Student: The target is a ferritin, an iron-storage protein, from Bacteroidales.

Its sequence: MLKKRVEEAVNAQMNAELWSAQFYLSISLQLSSEGLPGLAVWMCKQREKALQRASRFMEYGISQGAKLSVSDIVDIPQEFGPPVEIFEYALVHMMRMTDLIDMLVNIANTENDHATVILLQEFVRRQVVDEAEISQLIVTLKRVGDGAGLVWLDDKLNPEK

The starting 63-residue minibinder: MSLLERLKEYLSKPFPGFKLFDNEELYEKYRKAKSIDELIKVMKEHRKEYREAQKEVFEEEEQ

Predicted starting complex, target first:
Amino acid sequence: MLKKRVEEAVNAQMNAELWSAQFYLSISLQLSSEGLPGLAVWMCKQREKALQRASRFMEYGISQGAKLSVSDIVDIPQEFGPPVEIFEYALVHMMRMTDLIDMLVNIANTENDHATVILLQEFVRRQVVDEAEISQLIVTLKRVGDGAGLVWLDDKLNPEK
Amino acid sequence: MSLLERLKEYLSKPFPGFKLFDNEELYEKYRKAKSIDELIKVMKEHRKEYREAQKEVFEEEEQ
Repeated sequence: MLKKRVEEAVNAQMNAELWSAQFYLSISLQLSSEGLPGLAVWMCKQREKALQRASRFMEYGISQGAKLSVSDIVDIPQEFGPPVEIFEYALVHMMRMTDLIDMLVNIANTENDHATVILLQEFVRRQVVDEAEISQLIVTLKRVGDGAGLVWLDDKLNPEK
Repeated sequence: MSLLERLKEYLSKPFPGFKLFDNEELYEKYRKAKSIDELIKVMKEHRKEYREAQKEVFEEEEQ
């Protein structure tokens, strides 16, 4: 059974991942409307990862007898700038999600919840990989600019090509 | 509103459902950033400090 503080944090993390999924969906819709299907697919992949993390926290919480609830999803950003700015926003969001996971690790450690700490290590490792990937894409986006190079990058990211 | 201002607004309030993690001191550091690069640097510095503080707490408890 989870201690109350850990239970509350697991529930909060599950809801943050659900919010994150809708955030990435919002971005992917704008990228699609701007004719950048490869970049949109990449954001949909991030959405799928967030949903998978939410499911993992949900399944773990249920397995530990936690009482979980789904919160309202509000304040999803709707108007993004050019692709470089979109990806910079997404990097900042992703870094914030890493910070939330770090806080959950701290809470679990403080409560001597070793099982939860072990679960969280895989999420920490995954965030390192994901932050590195988006950081590299931002570097590439800045180098290619808004012209033919952007189309080339978008085609590279589009699995249907 | 600029991307920097939008990010500051996003970062300067609790994430929905995360009242347990309120950190007004950190939010103020975000508000002082003058560029996206500086904002990201502040976030990385906070993460480093946060992780180092956790190590020190565990080391103190062991002694």

Where does it sit?

Tutor: Mainly along the target helix running from E85 to T110, with a binder loop reaching toward target A16 and W19. All structures and outcomes here are computed, and no binding has been measured.

Student: If P16I+G17N+Y50L were the only difference from the start, would predicted binding stay the same?

Tutor: Yes, roughly, so the start remains the running best. In the binder's loop, I16 adds packing on target N15, A16 and W19, while N17 finds no lasting partner. In helix 3, L50 keeps tyrosine's contacts with target D102 and M103 and hydrogen-bonds to N106 through its backbone.

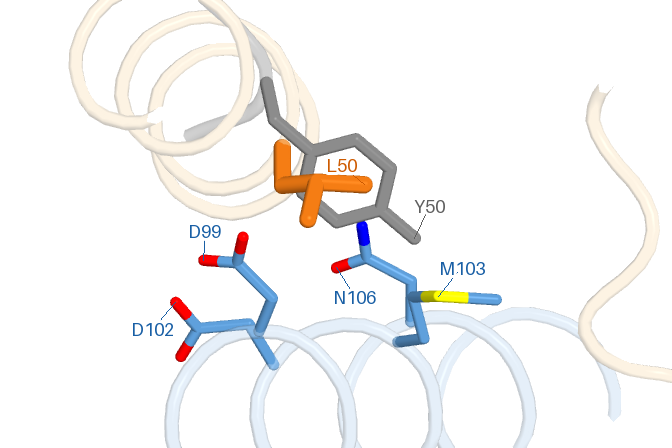
Y50L near target D102, M103 and N106, with the old side chain gray, the new one orange and the target blue. In every panel, a dashed line is a polar contact in that particular model; the text counts only contacts that most of the models share.

Student: Is predicted binding better after G17K+R47P+F58D?

Tutor: No, it's far worse, and the binder cannot be placed reliably. R47, in helix 3, had salt bridges to target D99 and E131 and a hydrogen bond to the M95 backbone. Proline removes that charge and disrupts helices, making it the likeliest cause, though nothing isolates it.

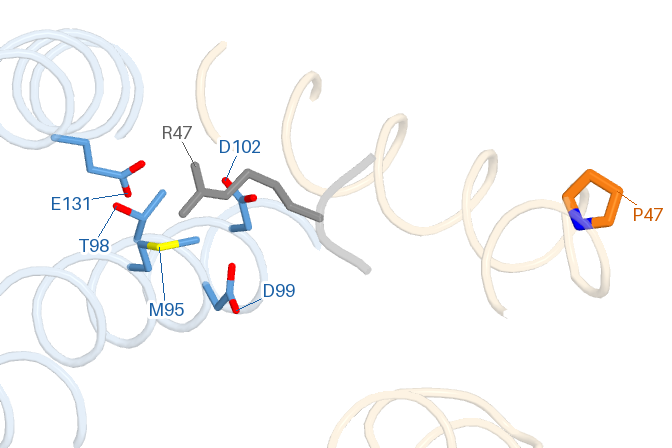
R47P laid onto the earlier pose, near target M95, D99 and E131.

Student: How does F21Y compare with the running best in predicted affinity?

Tutor: It matches closely. This loop ring keeps its contact with target M103 and loses I107. The added hydroxyl brings no apparent benefit.

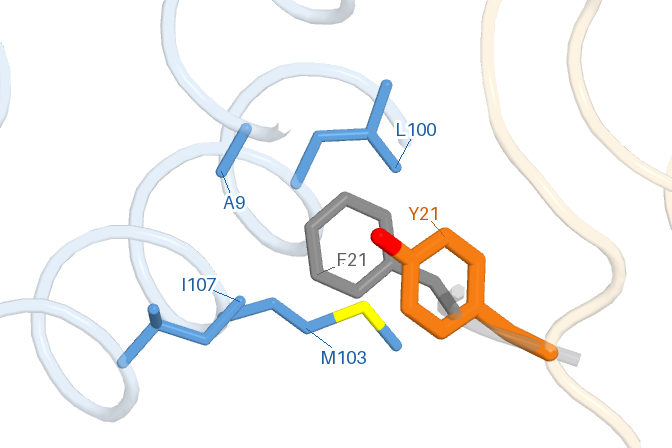
F21Y near target M103 and I107.

Student: Does K13W raise, lower or preserve predicted binding?

Tutor: It preserves it. The loop loses a salt bridge to target D75 but keeps its backbone hydrogen bond to R96, so the lysine's charge seems dispensable here.

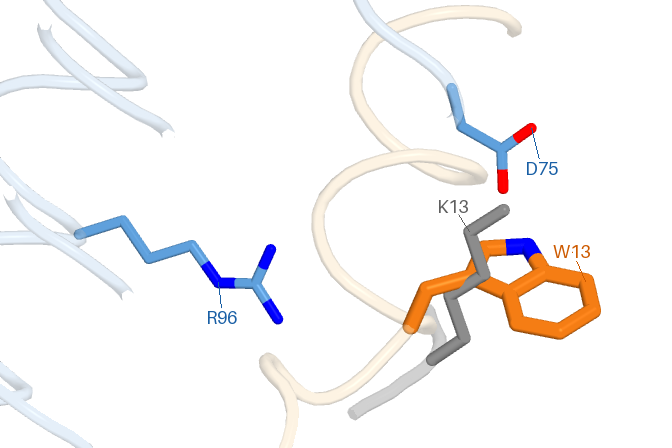
K13W near target D75 and R96.

Student: With I40V alone, would predicted binding stay the same?

Tutor: Yes, about the same. Valine is smaller but still hydrophobic, and it rests against target M95 from helix 3 as isoleucine did.

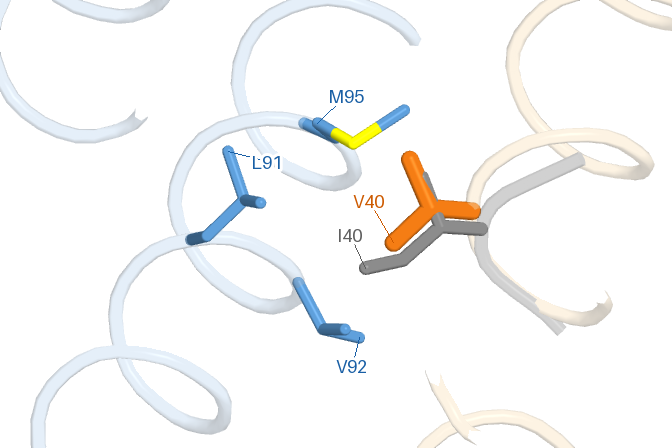
I40V near target L91, V92 and M95.

Student: Is predicted binding better after P14L+F18L+I40T?

Tutor: No, much worse. Binder F18 covered target A12, Q13, A16 and L100, whereas leucine only grazes R96 and M103. L14 gains target W19 and T40 keeps M95, but binder Y10 and K13 lose their backbone hydrogen bonds to R96. A loosened loop may explain the drop.

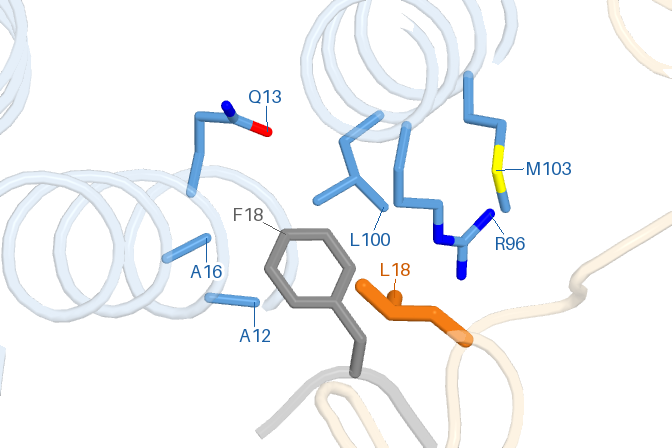
F18L near target A12, Q13, A16 and L100.

Student: How does L3R+F15L+R47S compare in predicted affinity?

Tutor: It falls far short. In helix 1, R3 gains salt bridges to target E85 and E88 but leaves Y89. L15 loses phenylalanine's reach to target A16 and L100, and S47 is too short and uncharged to keep the D99 and E131 bridges. The new charge pairs apparently cannot offset these losses.

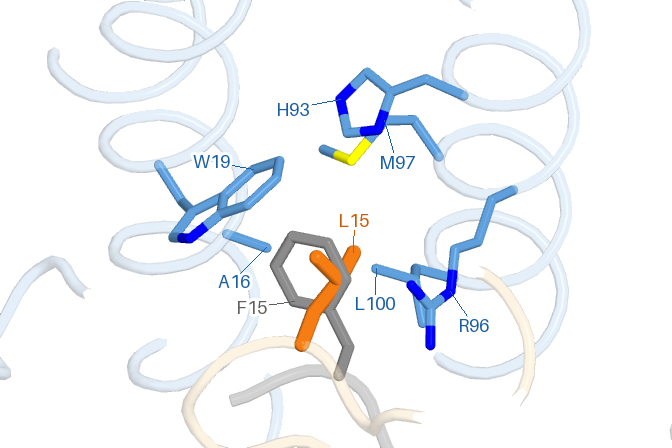
F15L near target A16, W19, R96 and L100.

Student: Does K19P raise, lower or preserve predicted binding?

Tutor: It raises it and becomes the running best. The lysine had no stable contact, and proline only brushes target M103. Binder R6 gains a hydrogen bond to the target's Q78 backbone, but so it did in neutral variants. Contacts explain little; perhaps proline stiffens the loop in a useful shape.

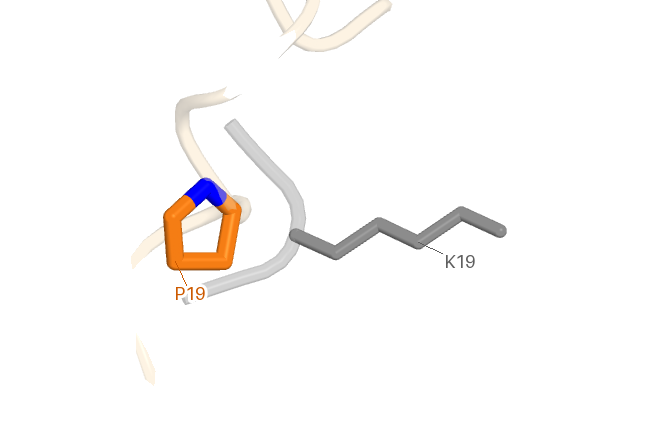
K19P, with the old binder laid onto the new pose and no target residue close enough to draw.

Student: If we add F15R+F18Q+F58N, would predicted binding stay the same?

Tutor: No, it would increase, and all three carry forward. Q18 gives up phenylalanine's contacts with target A12, Q13 and M103, but packs on A16, W19 and L100 and hydrogen-bonds to R96 through both backbone and side chain. R15 keeps target W19, though its charge lies near the equally positive R96. Position 58 stays marginal. Glutamine's bonds plausibly help, but no mutation is isolated.

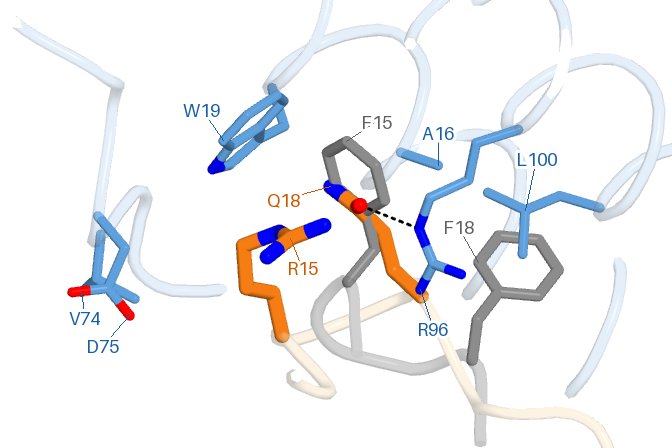
F18Q and F15R near target A16, W19, R96 and L100, with the old binder laid onto the new pose.

Student: Is predicted binding better after L20A?

Tutor: No, it's worse. The leucine only skimmed target R96 and M103, yet shortening it costs binder Q18 its contact with W19, and R6 its packing on Y89. Leucine may support the loop's shape.

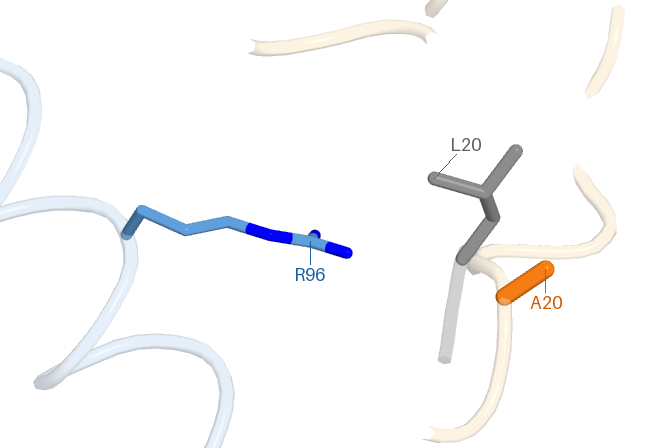
L20A near target R96.

Student: How does E62F compare in predicted affinity?

Tutor: It's about level. At this end of helix 3, neither side chain keeps hold of the target.

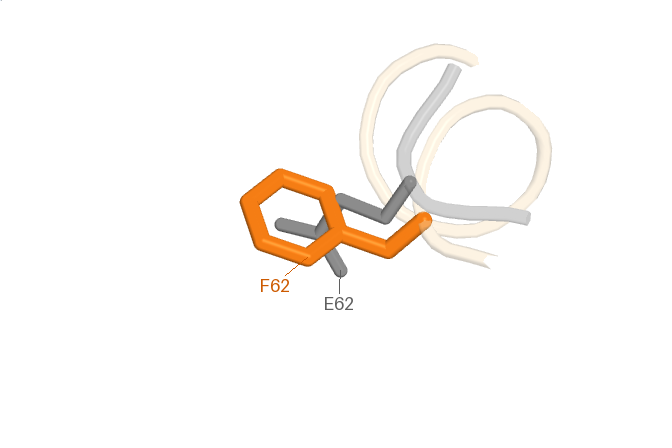
E62F, with no target residue close enough to draw.

Student: Does P16A+D22T+E62F raise, lower or preserve predicted binding?

Tutor: It lowers it. Position 16 shifts from grazing target S71, D72 and V74 to packing on W19, and binder K13 loses its bridge to D75. Positions 22 and 62 stay out of contact. Since E62F alone is neutral, the loop mutations are the likelier cause.

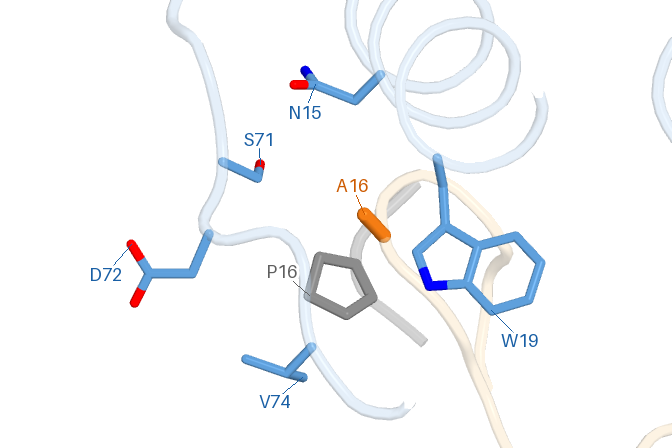
P16A near target W19, S71, D72 and V74.

Student: With E9A+L20A+Y50F, would predicted binding stay the same?

Tutor: No, it would fall sharply. F50 keeps its packing but lacks the hydroxyl that bonded to target N106. Binder Q18 again leaves W19, as with L20A alone. Position 9 has no stable contact either way, and the contacts don't explain why this drop is larger.

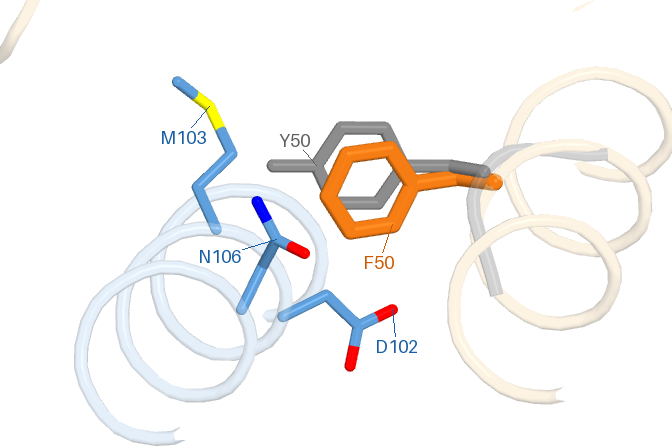
Y50F near target D102, M103 and N106.

Student: Is predicted binding better after L11M+Q18Y+E61Q?

Tutor: No, far worse. M11 keeps leucine's packing on target V92 and R96, and position 61 remains peripheral. Y18 bonds to target Q13 and the A9 backbone, abandoning W19 and both hydrogen bonds to R96. That looks like a poor trade, though the blame cannot be separated.

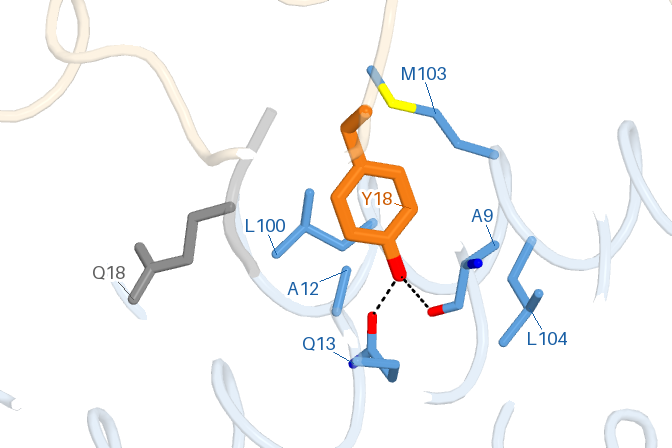
Q18Y near target A9, A12, Q13 and L100, with the old binder laid onto the new pose.

Student: How does M43F+Y50T+E61M compare in predicted affinity?

Tutor: It falls short. In helix 3, F43 extends methionine's packing on target V92 and M95 to R96 and D99. But little T50 loses target D102, M103 and N106, and M61 holds nothing. The vacancy at 50 may outweigh the added packing.

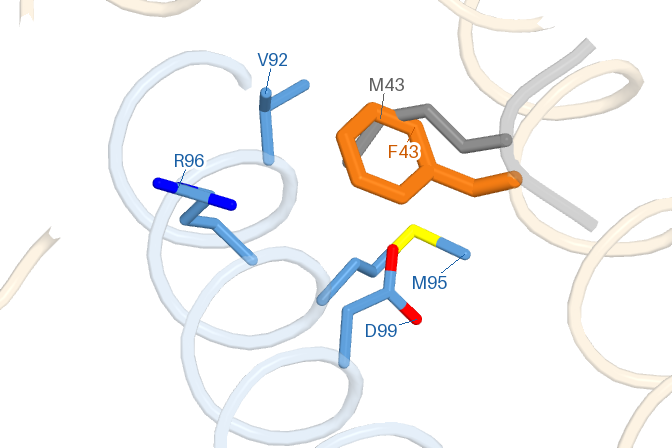
M43F near target V92, M95, R96 and D99.

Student: Does Y50F alone raise, lower or preserve predicted binding?

Tutor: It preserves it. The ring still covers target D102, M103 and N106 without the hydrogen bond. Together with the leucine and threonine variants, this suggests that bulk matters more than the hydroxyl.

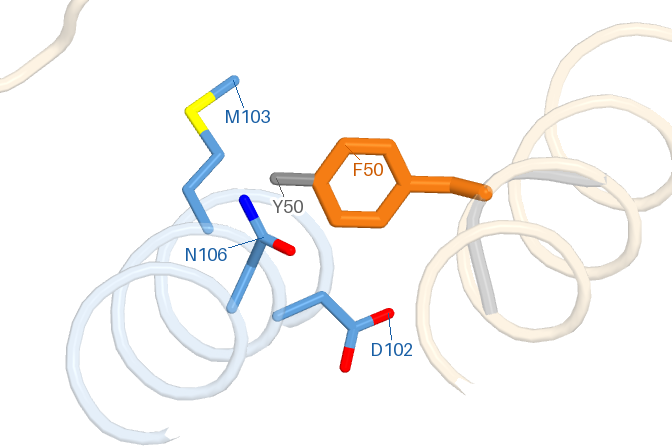
Y50F on its own, near target D102, M103 and N106.

Student: With Q18F+N58F+E59G, would predicted binding stay the same?

Tutor: No, it would drop steeply, and the binder shifts. F18 retains only target L100, losing the R96 bonds, while F58 gains V105 and Q121. G59 makes no lasting contact but could weaken helix 3. Both phenylalanines were in the start, so their effect may depend on the surrounding residues.

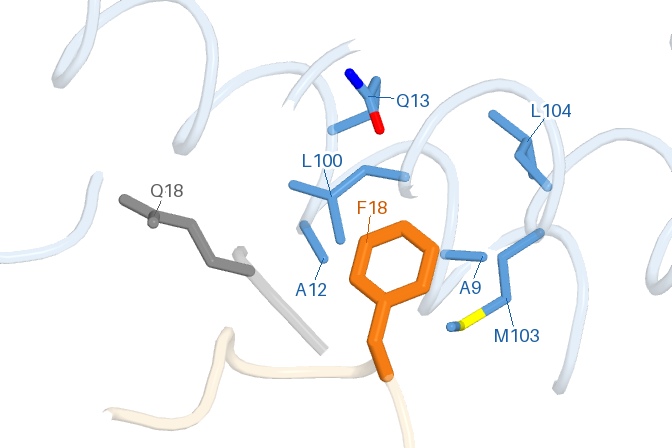
Q18F near target A12, Q13 and L100, with the old binder laid onto the new pose.

Student: Is predicted binding better after L20F+Y30F+I40D?

Tutor: No, much worse. D40 puts a charge beside hydrophobic target M95 and nearly loses the contact isoleucine made. F20 leaves the target, and binder Q18 loses W19 and its backbone bond to R96. F30, in helix 2, stays out of contact. Either the charge or the disturbed loop could be responsible.

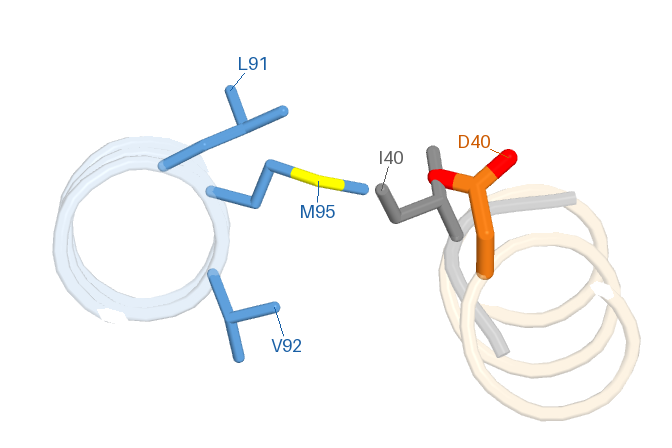
I40D near target L91, V92 and M95.

Student: Which design is best overall?

Tutor: The one carrying F15R+F18Q+K19P+F58N, which is predicted to bind better than the start, with a confidently modelled interface.

Its sequence: MSLLERLKEYLSKPRPGQPLFDNEELYEKYRKAKSIDELIKVMKEHRKEYREAQKEVNEEEEQ

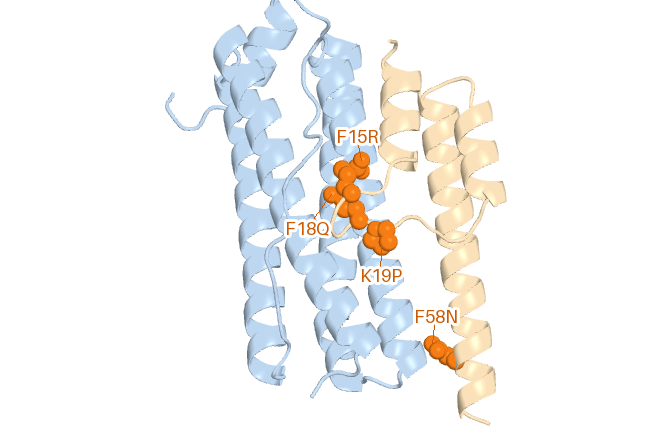
The final complex, with the target pale blue, the binder pale orange and the changed side chains as orange spheres.

Student: What does this target want from a binder?

Tutor: The predictions favor hydrophobic cover for target Y89, V92 and M95, supplied by binder L3, L7, Y10, L11, I40 and M43, with valine also acceptable at 40. Along helix 3, they favor arginines at 47 and 51 facing target D99, E131 and D102, and a bulky side chain at 50 over M103. In the loop, they favor proline at 19, leucine at 20 and, together with R15 and N58, a glutamine at 18 that bonds to target R96.

They disfavor alanine at 20. With less certainty, since these came in combinations, they also disfavor replacing R47, threonine at 50, polar or charged residues at 40, and aromatic rings at 18 in the remodelled loop.